This site mixes greasy side chains with polar ones, many of them on loops. A binder has to cover the hydrophobic surface without burying polar groups that find no partner. The target is a lipocalin/cytosolic fatty-acid binding domain-containing protein from Baetidae mayflies, and the binder is a three-helix miniprotein of 84 residues. Every structure and outcome here is computed, and none is measured.

Target sequence: MSSYCYLLLLLATFSAVVTAQRPSFGRCPSMNNLPAVELHKLKGQWYEVERSFYMFELHRKCIGVYIQPQGKVAKLTTTFKNRITDNTGTDEATATQYGNNSPKLRVIVEGSMSDPIRRALPGSGDYYVLATDYDNYAVIYSCSNMASLLHADLVWVLSRERELSPKFRVDIYDAMIKHGLKSDILTLTNQKSCS

Starting binder: LNLKDLFYLFEFAMAFVMMAVDDEEELVRAFERFLDEFLRDLRRVAREIGDRNAEERERRYRDDFRVSFPVMLEQRRRRRERER

Modelled complex:
């Protein structure tokens, strides 16, 4: 069991270089030079319109996040539909700013589990607001270390509307490039027929 | 060996077989094997740390990944066509 995991890690790094945009060598980068974020201005409804590859969302469509800030803490309510059954689902999480107006947030998925379990579930972790105009778009980055060898970069593009106006794409992609993220890792999230 | 590492090991194992194995029937069998191993390990670690919802979460991931796997195959087909 354990020894074949090491073999898979080595082979996965070769595979990631050839076929996929993840994982990457090294530890998660430090995100510097990010503008301050006023959490209260992110209040309300957002829709995921683009994201990087994320295995835990491939079965979902019509993904939305409702943000309810109170001070440095915000309740996040994610809504979605199952791509096949069309059934609606929801997930809840709590986001906490690391400091006053910090662009870095600690997100913990909510549930009836203990803290160690909740922190380990997909969706929990550190998130960075790379760029936002509060009224139209937000670019969200997350990174997870795997041992001391590899990391995975994740990006979400949120919009106040289910369809992102093309005029914001330049600003979004420029923000990503500024931090070493290529826009070609993004795929469109299905926001059609969501009502 | 923590819970978060199990999620990454499964993801890395799938990335490897999606690259290394050409035959889609072999990919389906590998997916089912790795999914079963992953969920078994997830349940074991969750029990060691007192997670009371481990069995329900196992069922959700199994169902979710079975919906996701065809999407992964389609994305693989598109990548291979671009690389020719």

Each mutant is built on and compared with the template, the best design so far. Swaps are always in the binder.

## Mutant 1

Leucine 3 to arginine and leucine 9 to alanine in helix 1, with arginine 57 to alanine in helix 3, rank lower. The two leucines rest on target Ala120 and Leu9, while binder Arg57 only grazes target Met113, Ile117 and Leu121. The mutant cannot be placed reliably. Lost hydrophobic contact may be why, but no swap is isolated.

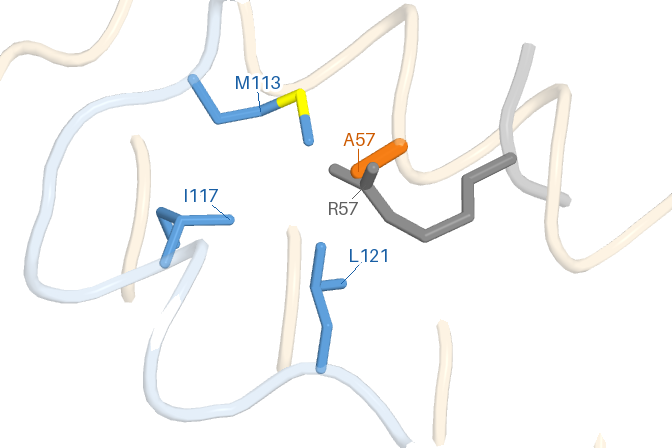
Arginine 57 to alanine near target Met113, Ile117 and Leu121, with the old side chain gray, the new one orange and the target blue. In every panel, a dashed line is a polar contact in that particular model; the text goes by what most predictions agree on, which may be fewer bonds.

## Mutant 2

Predicted affinity falls with phenylalanine 7 to asparagine and phenylalanine 16 to glutamine, both in helix 1. In the template, Phe7 lies against target Phe56 and Pro122, and Phe16 against target Leu11. Amides probably suit these greasy partners poorly, though the mutant's uncertain placement leaves this unconfirmed.

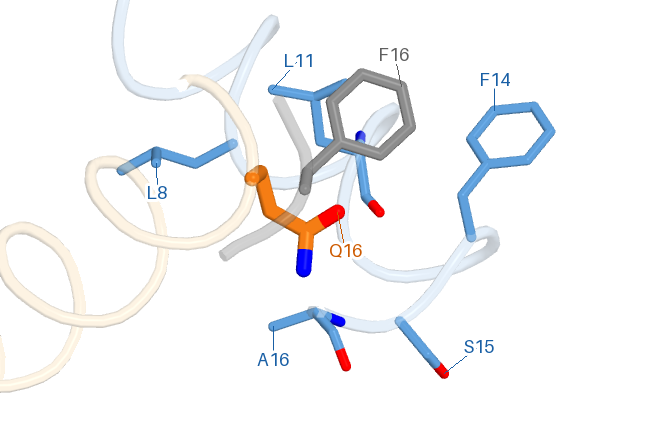
Phenylalanine 16 to glutamine near target Leu11, Phe14 and Ser15.

## Mutant 3

Lysine 4 to tyrosine, in helix 1, scores below the template. The lysine hydrogen-bonds to the backbone of target Ser124, and the mutant yields no dependable complex. A rigid ring may be unable to reach backbone oxygens as a flexible amine does.

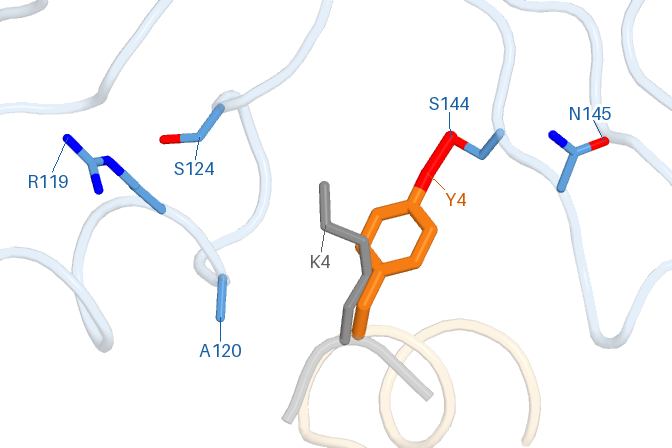
Lysine 4 to tyrosine near target Ala120, Ser124 and Ser144.

## Mutant 4

With glutamate 11 to asparagine and alanine 15 to histidine in helix 1, and valine 67 to aspartate in helix 3, computed binding goes up sharply. Binder Glu11 merely leans on target Met55, whereas Asn11 hydrogen-bonds to the backbone of target Phe53 and Met55 and touches Tyr54. Binder His15 reaches target Phe53, where alanine only brushed Ser15. Binder Asp67 keeps valine's contacts with target His59 and Ile84 and adds a hydrogen bond to Asn82.

Well-paired polar groups plausibly help, but the binder also repositions, losing hydrogen bonds to target Ser144 and Ser112, and credit cannot be divided. This becomes the template.

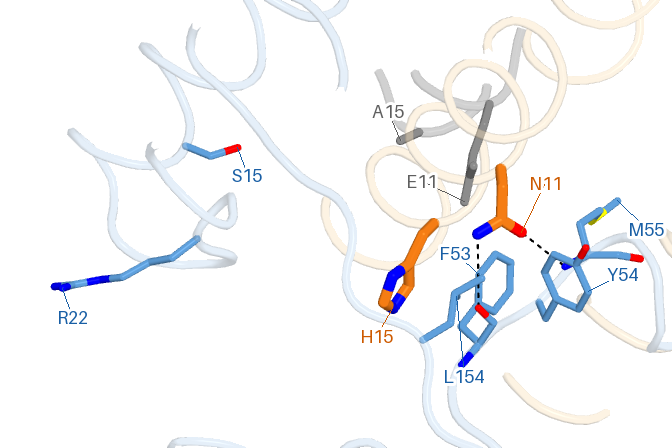
Glutamate 11 to asparagine and alanine 15 to histidine near target Phe53, Tyr54 and Met55.

## Mutant 5

The modelled interaction gets much weaker with phenylalanine 65 to tyrosine, in helix 3. The original ring sits against target Met55 and Phe56, and the mutant finds no credible arrangement. The added hydroxyl probably crowds this nonpolar spot or is buried unpaired.

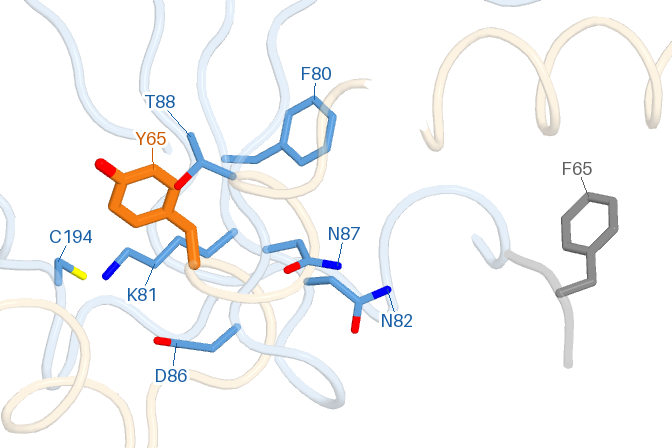
Phenylalanine 65 to tyrosine, overlaid on the earlier design's pose, with target Phe80, Asn82 and Asp86.

## Mutant 6

Methionine 18 to serine and methionine 19 to glutamate, in helix 1, rank higher. Binder position 18 gives up its contact with target Phe53, and position 19 now only skims target Gln21. These losses do not explain the gain. Changes elsewhere might: binder Glu74 forms a salt bridge with target Arg83, and binder Lys4 meets target Leu121. Both swaps are kept.

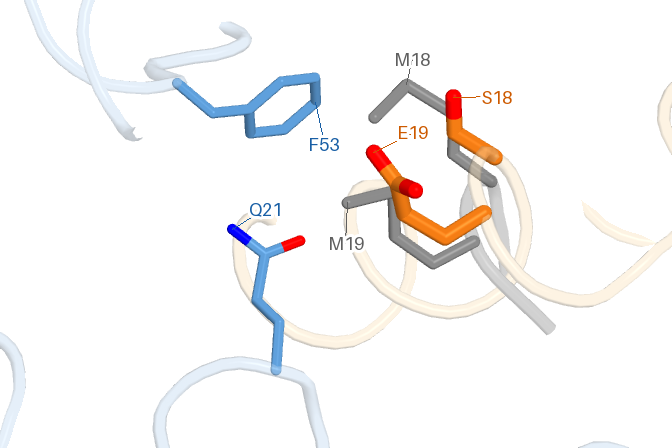
Methionine 18 to serine and methionine 19 to glutamate near target Gln21 and Phe53.

## Mutant 7

Phenylalanine 16 to tyrosine, in helix 1, leaves predicted affinity about level. In this template the phenylalanine has no consistent partner, while tyrosine touches target Ala12. That contact apparently adds little, and the swap is dropped.

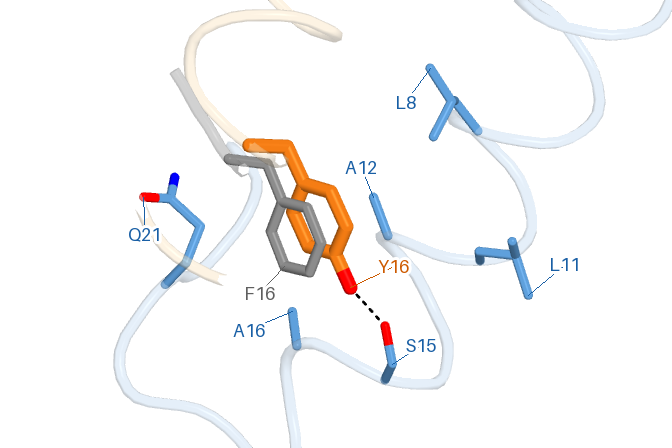
Phenylalanine 16 to tyrosine near target Leu11, Ala12 and Ser15.

## Mutant 8

Phenylalanine 65 to leucine, in helix 3, scores above the template. Leucine keeps both target partners, Met55 and Phe56. Binder Phe10 and Phe38 now also reach target Phe56, and binder Tyr8 hydrogen-bonds to target Ser142, though binder Lys4 and Tyr8 shed some packing. A smaller nonpolar side chain may let its neighbors close in, consistent with the loss for bulkier tyrosine. Leu65 is carried forward.

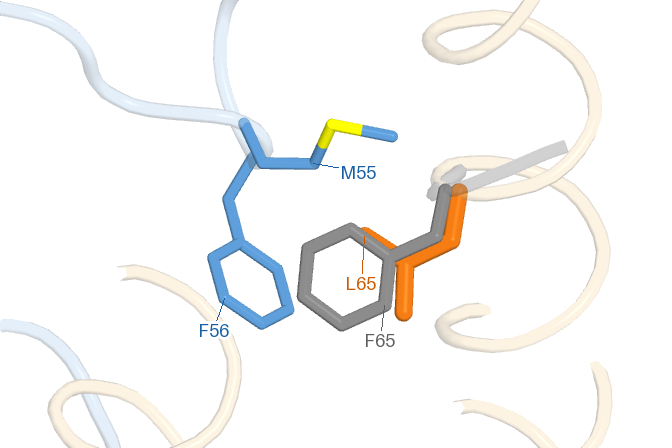
Phenylalanine 65 to leucine beside target Met55 and Phe56.

## Mutant 9

Computed binding goes down steeply with phenylalanine 7 to tryptophan, phenylalanine 31 to tyrosine and serine 68 to tryptophan, one in each helix. In the template, Phe7 covers target Phe56 and Pro122, Phe31 touches target Met55, and Ser68 hydrogen-bonds to the backbone of target Met55 and His59. No trustworthy complex emerges. All three swaps add bulk around one target loop, so crowding is likely, though none can be singled out.

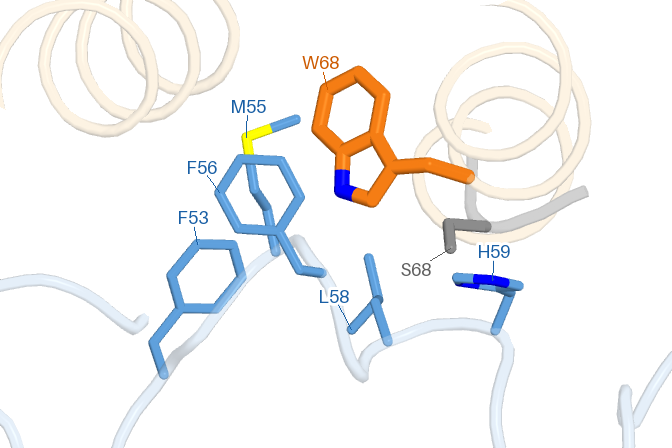
Serine 68 to tryptophan near target Met55, Leu58 and His59.

## Mutant 10

Tyrosine 61 to aspartate, in helix 3, ranks far lower. The tyrosine makes only light contact with target Leu121 and Pro122, too little to explain why the mutant's placement becomes unreliable. A charge beside hydrophobic residues may be costly, or the ring may support the binder's own fold.

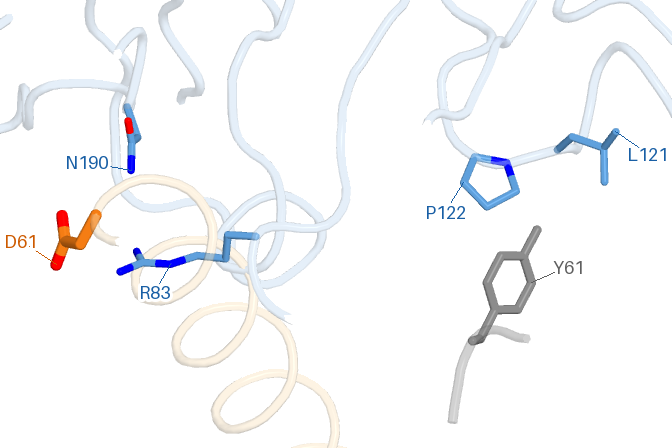
Tyrosine 61 to aspartate, overlaid on the earlier design's pose, with target Leu121 and Pro122.

## Mutant 11

For phenylalanine 31 to tryptophan and isoleucine 49 to lysine, both in helix 2, predicted affinity falls a long way. Binder position 31 loses target Met55. Binder Lys49 still touches target Ile117, but brings a charge to a greasy partner. Despite gains in helix 1, binder Asp64 loses its hydrogen bond to target His59, and binder Ser68 parts from target Leu58. Either swap could be responsible.

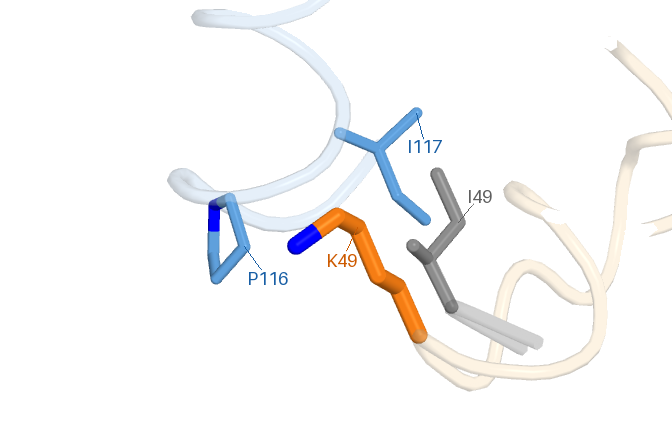
Isoleucine 49 to lysine near target Pro116 and Ile117.

## Mutant 12

Tyrosine 8 to histidine, in helix 1, scores about even with the template. Tyrosine hydrogen-bonds to target Ser142 and lies across the strand residues Cys143, Ser144, Ala152 and Leu154. Histidine covers less, but bonds to target Ser144 and retains Leu154. Either polar ring seems adequate, and tyrosine stays.

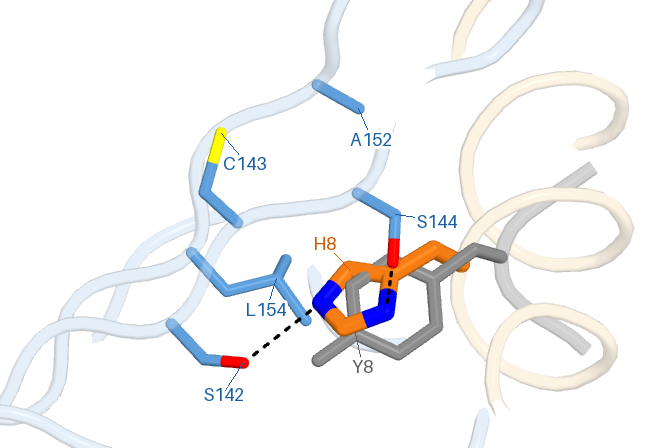
Tyrosine 8 to histidine near target Ser142, Ser144 and Leu154.

## Mutant 13

Leucine 65 to tyrosine, in helix 3, makes the modelled interaction far weaker. Leucine nestles against target Met55 and Phe56, while tyrosine again leaves the complex poorly defined. The same result on two templates suggests little room here for a hydroxyl-bearing ring.

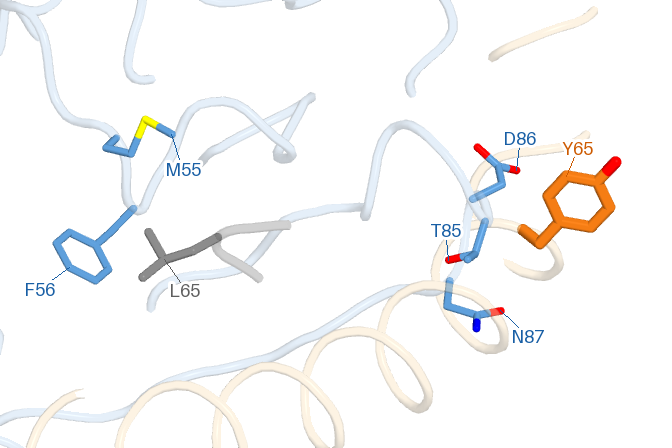
Leucine 65 to tyrosine, overlaid on the earlier design's pose, with target Met55 and Phe56.

## Mutant 14

Computed binding goes up with valine 71 to isoleucine, in helix 3. Isoleucine keeps target Leu58 and Arg83 and also reaches His59, so its extra carbon probably fills a small gap. Farther off, binder Lys4 gains a hydrogen bond to the backbone of target Cys143, and binder Phe16 meets target Leu10. The template takes Ile71.

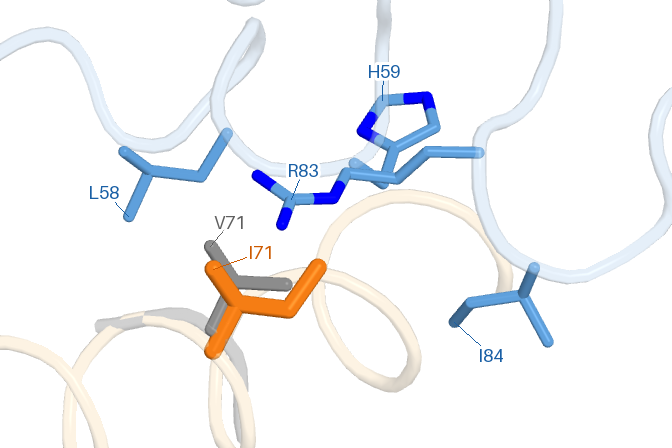
Valine 71 to isoleucine near target Leu58, His59 and Arg83.

## Mutant 15

Phenylalanine 7 to alanine, in helix 1, ranks about the same. Alanine still touches target Phe56 but loses Pro122. Binder Phe10 gains target Met55 and binder Tyr61 gains target Phe56, perhaps offsetting this and other losses in helix 1. The ring looks dispensable in this template, but is retained.

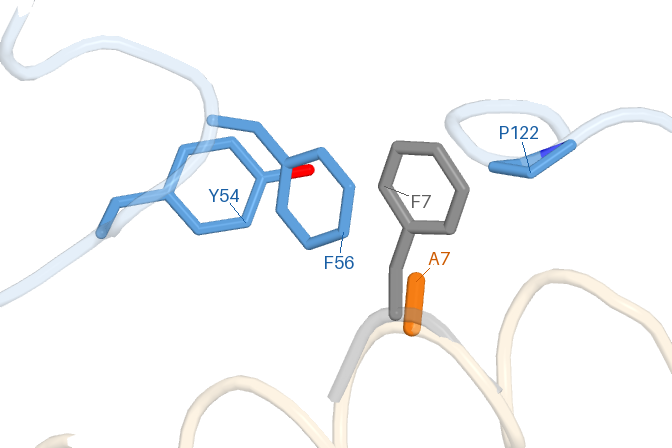
Phenylalanine 7 to alanine near target Phe56 and Pro122.

## Mutant 16

Predicted affinity hardly moves with leucine 3 to methionine, in helix 1. Methionine packs less against target Ala120 but preserves the backbone hydrogen bond to it, along with contacts to target Leu121 and Pro122. One medium-sized hydrophobe seems to substitute for another, and the template stands.

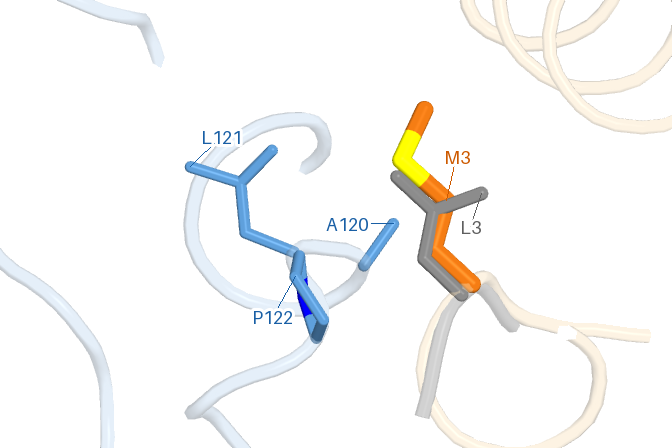
Leucine 3 to methionine beside target Ala120, Leu121 and Pro122.

## Mutant 17

Tyrosine 8 to glutamine in helix 1, with glutamate 37 to alanine and aspartate 41 to phenylalanine in helix 2, scores below the template. Binder Gln8 touches target Ser144 and Leu154 but lacks tyrosine's hydrogen bond to Ser142. Both helix 2 positions lose target Ser2, and binder Phe41 leans on target Cys5 instead. The binder shifts, shedding hydrogen bonds to the backbone of target Ala120 and Asp126. Lost polar pairing may explain the decline, with no one swap implicated.

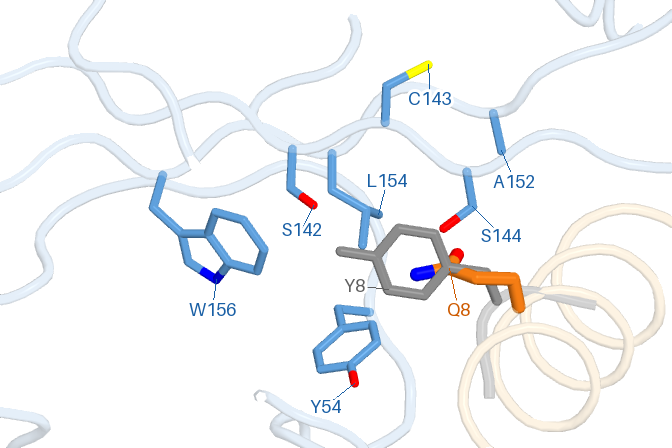
Tyrosine 8 to glutamine near target Ser142, Ser144 and Leu154.

## The resulting design

Mutant 14 is the best overall, ranking far higher than the start with a confidently predicted interface. It carries Asn11, His15, Ser18, Glu19, Leu65, Asp67 and Ile71.

Final binder: LNLKDLFYLFNFAMHFVSEAVDDEEELVRAFERFLDEFLRDLRRVAREIGDRNAEERERRYRDDLRDSFPIMLEQRRRRRERER

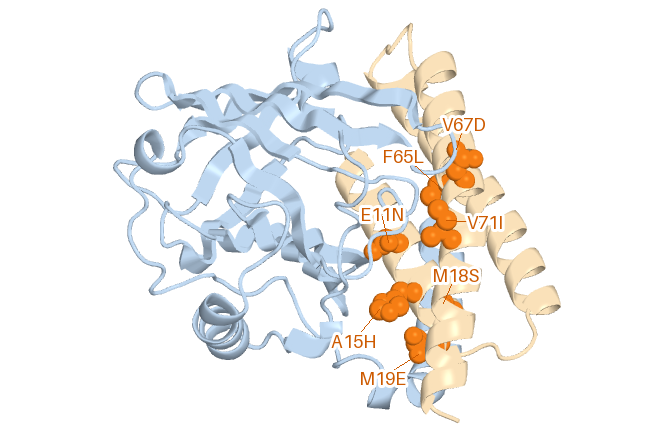
The final complex, with the target pale blue, the binder pale orange and side chains that differ from the start as orange spheres.

The predictions favor a close fit around the target loop from Phe53 to His59. Its Met55 and Phe56 prefer compact, nonpolar leucine at binder position 65, and its Leu58 and His59 prefer isoleucine to valine at 71. Small polar side chains, binder Asn11 and Ser68, pair with the loop's backbone, while binder His15 covers target Phe53 and binder Asp67 bonds to target Asn82. Support for Asn11, His15 and Asp67 comes only as a group.

Toward the target's strands and Pro122 loop, the models favor keeping lysine at binder position 4, and accept a polar ring at 8, leucine or methionine at 3, and even alanine at 7. They argue against tyrosine at 4 or 65 and aspartate at 61. Less certainly, since these swaps come in combinations, they discourage extra bulk at 31 and 68, charge at 49 and removal of the acids facing target Ser2.